# Substitutions in a minibinder against a bacterial nitroreductase

The target is a bacterial nitroreductase.

Target sequence: MIDVVAKTYRNTLIRRVGNIVIGGAVKLGVAPSYYVLLTILGRRSGVERTIPIRLMKHEGQEWFVAPYGPRDWVLNARAAGVAVVRRGRRSRQVRLVEVSAPVAAPVLAAYARKEPVTRPFFDARVGDPVSAFEAEAARHPVFRVEN

Starting minibinder: HNMTEDEKEERLKRLKELKIAVKILIKAFKLLVKLYKGLVKDTKKEIKESQGDKKELKIALFEYKAFVLNYKSSVEYHKEIYKFIVKEIKELEQ

Here is the predicted structure of the unmutated complex.
């Protein structure tokens, strides 16, 4: 049986390796076009943190979605309100505006359709009314990207 | 617009370098699949053996399963990129 402390450390290390590998693919320009590198100032450390994440386009706007709820990047985004988005060799500074449940709902419905592996974290199913996604929007923070 | 022999040679060099890099990425994504499958297995065992509240373990299990599927998709995506690079190299070398 793996010790709980050893398993926690193992998960942290694997996540770092995964971020490095996806980040490399993004920098090489071979990642899917919807993946970007998101850099946000760490709210406690003051050190910039970079993660690979889907930049979703929906109804002419750009969005970041946290399907699993508030992770460190969400908490940092709330605190900083700004970030750098990088794709390949291009980067841009953006504002991250967390949106209300009615605004988030259609974005979440589109996200669940585009990201099948996240569907178990939604109570609503693909094809359900947008109002079903609105009901759970608090569990899936959504940020609009503003230039 | 016709490529010169120098332009063909430069493009071929870049493609061969990218081929190596993409092959390394595929291997790295396969390793990540294996590592997260290990976490899935261990977390399932921990849930089965737990006497207490399993909520956090079940959340972790779903997250690890999502990583397995995401990295499997990354493997397949980059295999297609690799095939494209090999095809481009063949066309330039003929």

All structures and effects on binding described here come from computation, not experiment.

## Candidate 1: Leu35→Pro

The predicted affinity flag for Leu35→Pro reads down. Leu35, in the binder's first helix, rests against target Ile14, whereas the proline variant has no reliable placement. Proline lacks a backbone NH and probably disrupts the helix. Leu35 stays.

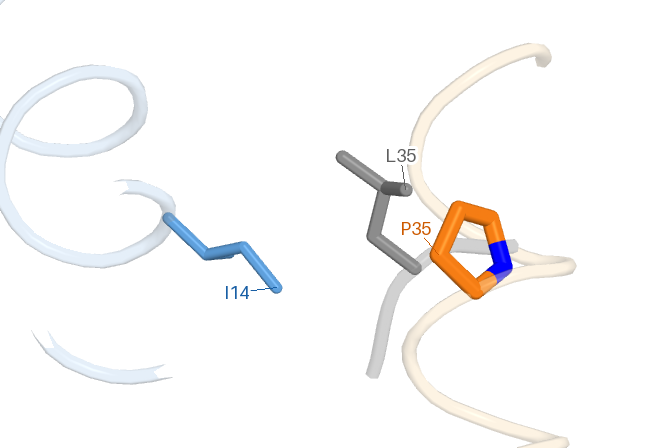
Leu35→Pro overlaid on the earlier pose near Ile14, with the old side chain gray, the new one orange and target residues blue. Only one of the repeated predictions is pictured each time, with dashes for its possible hydrogen bonds; a bond that most other predictions lack is treated as absent in the text.

## Candidate 2: Glu46→Asp

The Glu46→Asp variant is predicted to outperform the working design. Both acids form a salt bridge from the first helix to target Lys7. With the shorter aspartate, the binder repositions and its Gly38 backbone gains a hydrogen bond to target Arg10, which may contribute. Asp46 is carried forward.

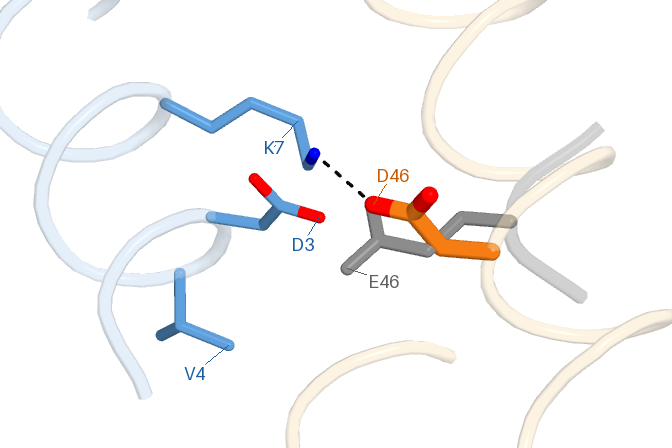
Glu46→Asp with target Asp3, Val4 and Lys7.

## Candidate 3: Tyr77→His

With Tyr77→His, predicted affinity is preserved. Both rings, on the binder's second helix, lie against target loop residues Ala31 and Pro32. Histidine adds a hydrogen bond to the target's Val30 backbone, but binder His78 loses its own bond there and the Gly38 bond also disappears, perhaps cancelling the gain. Tyr77 stays.

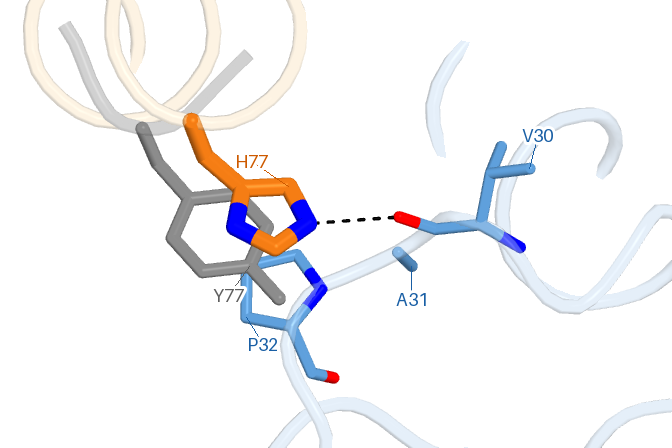
Tyr77→His with target Val30, Ala31 and Pro32.

## Candidate 4: Leu39→Glu and Ile59→Gln

For Leu39→Glu with Ile59→Gln, the computed affinity flag points down. Binder Leu39 lies against target Lys7, Arg10, Asn11 and Ile14, while Ile59, in the second helix, has no consistent partner. The variant cannot be placed with confidence. A charge beside Ile14 may be unfavorable, but the two effects cannot be separated. Neither substitution is kept.

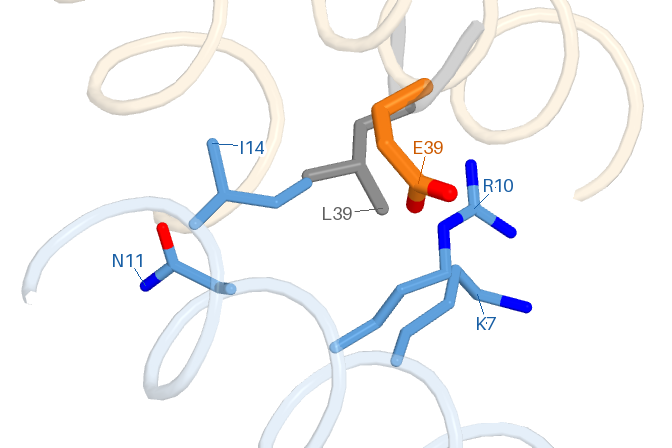
Leu39→Glu overlaid on the earlier pose, with target Lys7, Arg10, Asn11 and Ile14.

## Candidate 5: Leu39→Ser

Against the target, the Leu39→Ser variant is predicted to perform far worse than the working design. Leucine's contacts along the target helix give way to an uncertain binding mode. At this stage the interface appears to depend on packing that a small serine cannot supply. Leu39 stays.

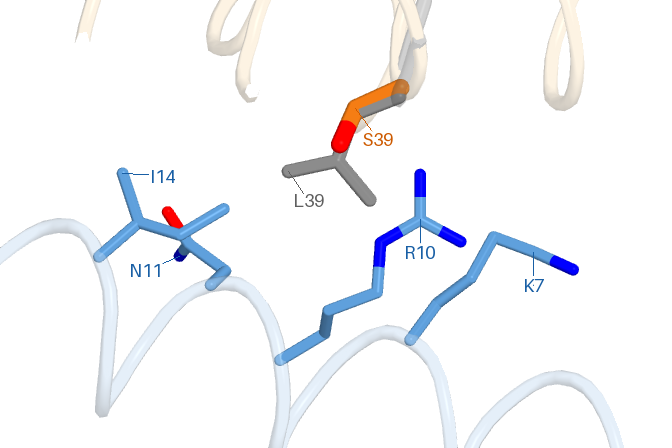
Leu39→Ser overlaid on the earlier pose, with target Lys7, Arg10, Asn11 and Ile14.

## Candidate 6: Phe67→Gln

Where Phe67→Gln is made, modelled affinity holds. The ring, on the second helix, leans on target Arg15, while glutamine finds no lasting partner. Binder Tyr36 also loses a hydrogen bond to target Asn11, and binder Gly38 and Leu39 lose touch with target Arg10. These contacts seem individually minor, and the working design is unchanged.

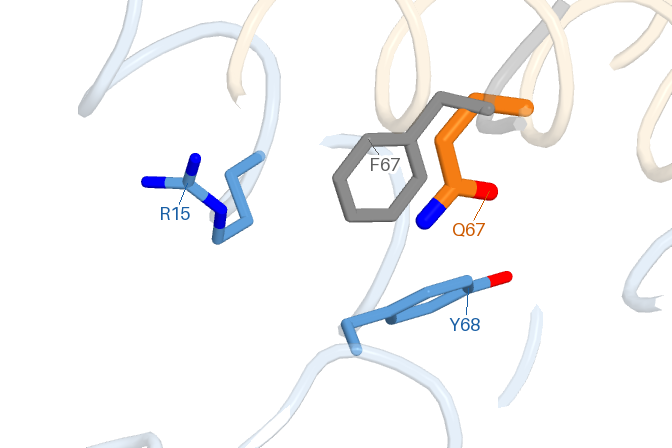
Phe67→Gln with target Arg15 and Tyr68.

## Candidate 7: Phe67→Leu

The predicted affinity flag for Phe67→Leu is flat. Leucine stays hydrophobic but does not retain the contact with target Arg15. Binder Glu63 gains contact with target Phe121, and the Gly38 hydrogen bond drops out. The ring again looks dispensable, but the substitution is not adopted.

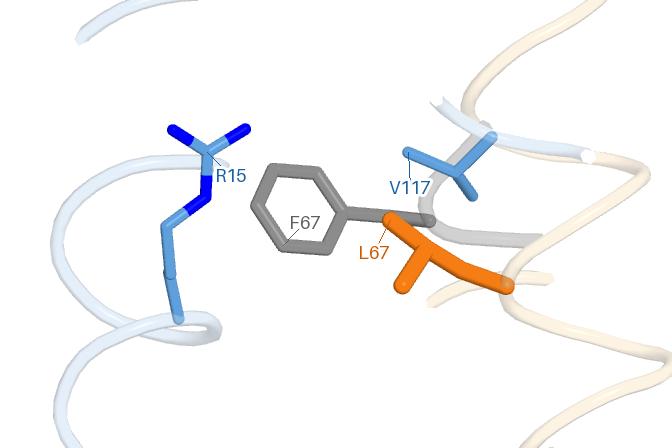
Phe67→Leu with target Arg15 and Val117.

## Candidate 8: Ile59→Phe and Ser74→Phe

The variant carrying Ile59→Phe and Ser74→Phe beats the working design in the prediction. Neither original second-helix residue consistently reaches the target. Phe59 now meets target Phe121, and Phe74 nestles against target Ile22, Pro32 and Tyr35. Binder Tyr64 replaces Tyr36 in hydrogen bonding to target Asn11, while Gly38 and Leu39 lose their contacts with target Arg10.

Covering more nonpolar surface plausibly explains the gain, though neither ring can be credited alone. Both are carried forward.

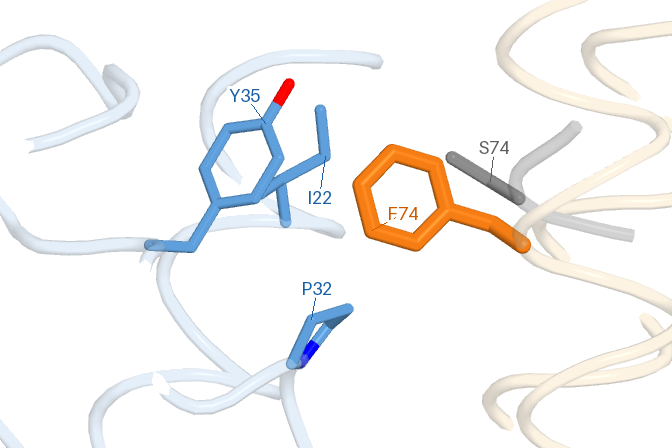
Ser74→Phe with target Ile22, Pro32 and Tyr35.

## Candidate 9: Gly38→Glu

With Gly38→Glu, expected affinity stays level. Neither residue at this first-helix position engages the target steadily, so the added charge has no evident partner. Binder Phe59 picks up target Tyr68 without a net benefit. Gly38 stays.

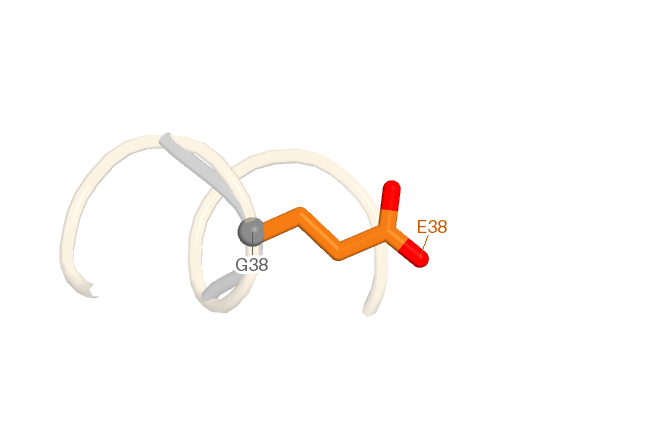
Gly38→Glu, with no target residue near enough to draw.

## Candidate 10: Glu63→Val

For Glu63→Val, the predicted affinity flag is sharply down. Glu63 forms salt bridges from the second helix to target Arg15 and Arg71, and the valine variant has no dependable docking position. Valine cannot balance those positive charges and is less suited to a helix, so both effects may matter. Glu63 stays.

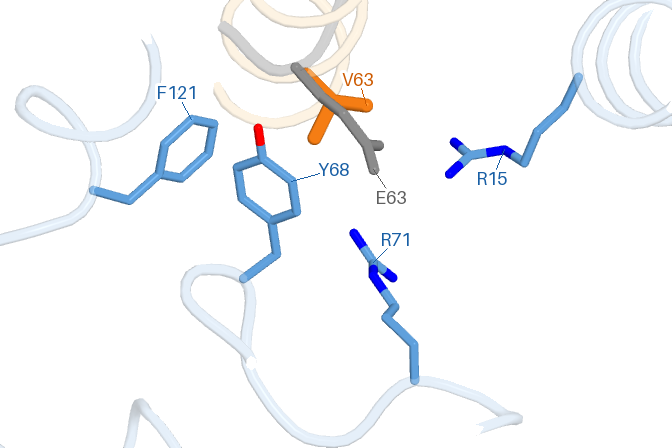
Glu63→Val overlaid on the earlier pose, with target Arg15, Tyr68, Arg71 and Phe121.

## Candidate 11: Ala28→Leu

The Ala28→Leu variant is predicted to perform on par with the working design. Both side chains reach from the first helix to target Val21. The extra bulk fits but finds no additional partner, and Ala28 stays.

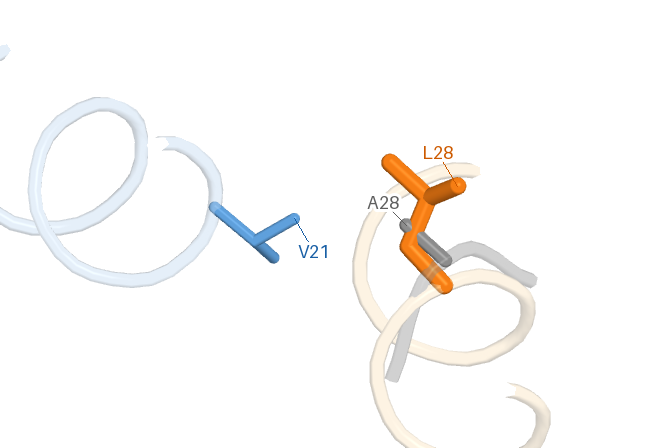
Ala28→Leu with target Val21.

## Candidate 12: Phe67→Glu

Where Phe67→Glu is made, computed affinity is maintained. The ring's contact with target Arg15 is lost. An acid might in principle pair with that arginine, but this one only grazes target Tyr68. Phe67 stays.

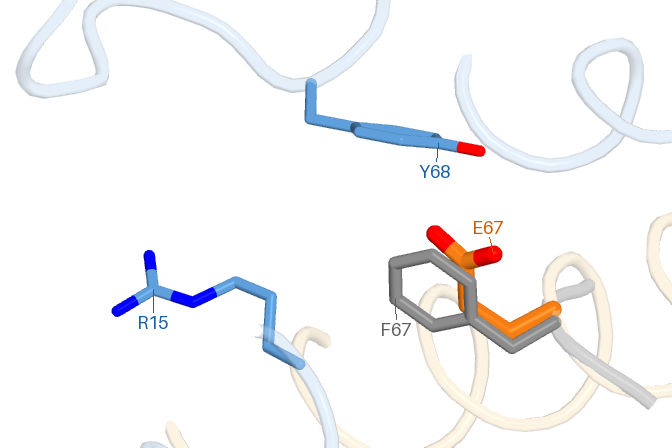
Phe67→Glu with target Arg15 and Tyr68.

## Candidate 13: Phe67→Gln

The predicted affinity flag for Phe67→Gln, now alongside Phe59 and Phe74, is flat. Glutamine again gives up target Arg15 without finding another partner, supporting the view that this contact contributes little. The working design is unchanged.

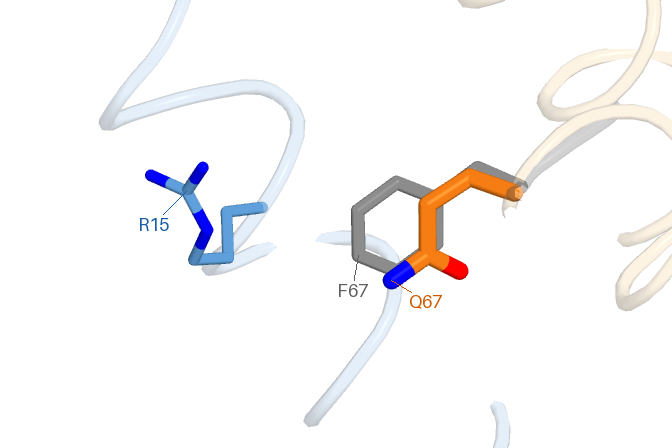
Phe67→Gln with target Arg15.

## Candidate 14: Tyr77→His

On the current background, the Tyr77→His variant is predicted to do better than the working design. Histidine keeps the contacts with target Ala31 and Pro32 and adds the hydrogen bond to the target's Val30 backbone. Unlike in candidate 3, binder His78 does not lose its bond, which may explain the difference. Binder Phe59 also gains target Tyr68. His77 is carried forward.

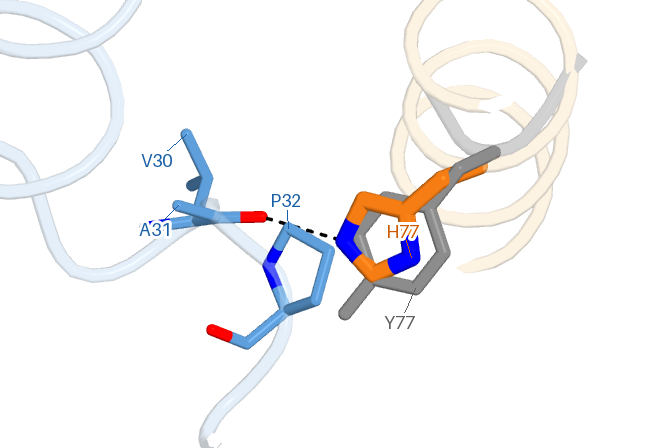
Tyr77→His with target Val30, Ala31 and Pro32.

## Candidate 15: Leu32→Phe and Ile81→Tyr

With Leu32→Phe and Ile81→Tyr, predicted affinity slips. In the first helix, Leu32 covers target Gly18 and Val21, whereas phenylalanine covers Ile14, Val17 and Gly18. In the second, either residue at position 81 touches target Val30. Binder Ala28, Phe59 and Tyr71 lose contact with target Val21, Tyr68 and Gly18, respectively. One or both rings may crowd a close fit, and neither is kept.

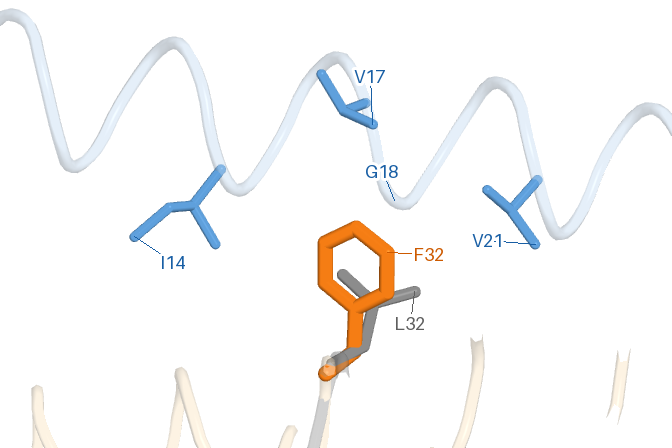
Leu32→Phe with target Ile14, Val17, Gly18 and Val21.

## Candidate 16: Leu39→Ser and Phe62→Leu

For Leu39→Ser with Phe62→Leu, the computed affinity flag reads up. Serine exchanges leucine's packing against target Asn11 and Ile14 for a hydrogen bond to Asn11. Leu62, in the second helix, keeps phenylalanine's contact with target Phe121.

The same serine alone brings a large predicted loss in candidate 5. The contacts added since may now hold the binder well enough for a small polar residue to work, or Leu62 may be responsible. Both substitutions are carried forward.

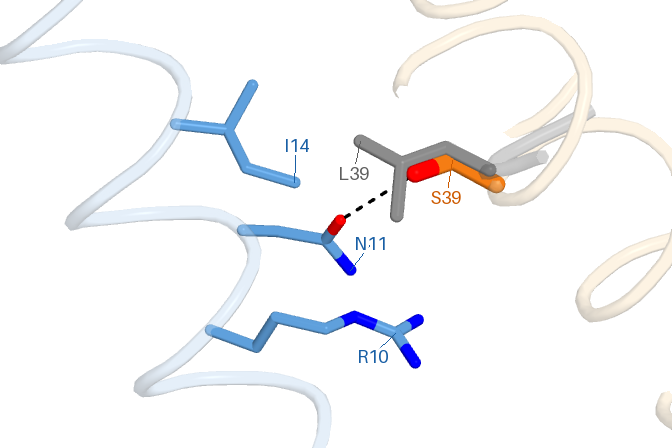
Leu39→Ser with target Arg10, Asn11 and Ile14.

## Candidate 17: Phe29→Ala and Phe67→Tyr

The variant with Phe29→Ala and Phe67→Tyr is predicted to fall far below the working design. Phe29, in the first helix, covers target Val21 and Ile22, while alanine only brushes Ile22. Tyr67 loses target Arg15, and the binder settles differently. Since position 67 tolerates other replacements, the missing Phe29 ring is the likelier cause, although it is not tested alone. Neither substitution is kept.

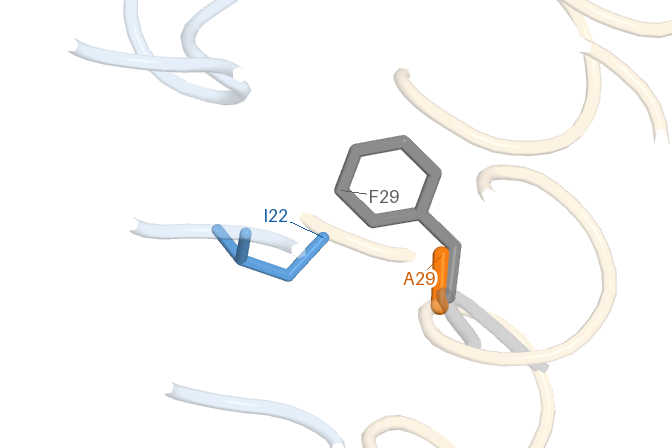
Phe29→Ala near target Ile22, with the old binder overlaid on the new pose.

## Candidate 18: Phe84→Arg

Where Phe84→Arg is made, predicted affinity climbs. Neither side chain, late in the second helix, makes a persistent contact with the target, so the contacts do not explain the gain. Arg84 is carried forward.

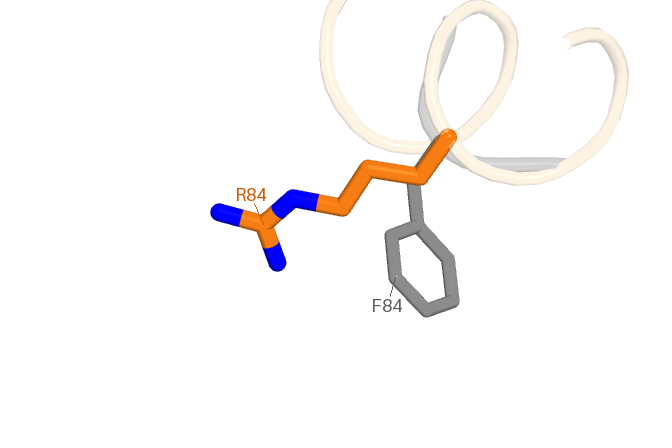
Phe84→Arg, with no target residue near enough to draw.

## The final design

Candidate 18 is the best overall, combining Leu39→Ser, Glu46→Asp, Ile59→Phe, Phe62→Leu, Ser74→Phe, Tyr77→His and Phe84→Arg. It is predicted to bind far better than the starting design, with a confidently modelled interface.

Final sequence: HNMTEDEKEERLKRLKELKIAVKILIKAFKLLVKLYKGSVKDTKKDIKESQGDKKELKFALLEYKAFVLNYKSFVEHHKEIYKRIVKEIKELEQ

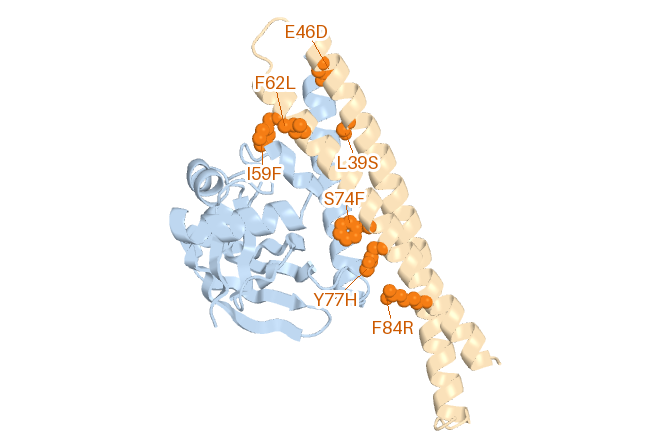
The final complex, with the target pale blue, the binder pale orange and side chains that differ from the start as orange spheres.

## What this target wants from a binder

The predictions favor an unbroken first helix with nonpolar side chains along the target helix running from Ile14 to Ala25. Binder Leu35 and Tyr36 cover Ile14, while Leu25, Ala28, Phe29 and Leu32 cover the stretch beyond. On the second helix, they favor Phe59 and Phe74 as a pair, reaching target Tyr68 and Phe121 on one side and Ile22, Pro32 and Tyr35 on the other. Leucine suffices at binder position 62.

Among polar contacts, the models favor an acid at binder position 63 for target Arg71 and nearby Arg15, and aspartate at 46 for target Lys7. Binder Asp42 pairs with target Arg10 but is never varied. Histidines at binder positions 77 and 78 are favored when both bond to the target's Val30 backbone. Ser39 suits target Asn11 only in the later design with Leu62, and Arg84 is favored for no visible reason.

The predictions argue against proline at binder position 35, valine at 63, the Phe32 and Tyr81 pair and, probably, shrinking Phe29. Binder positions 28, 38 and 67 tolerate the single substitutions tried but gain nothing from them.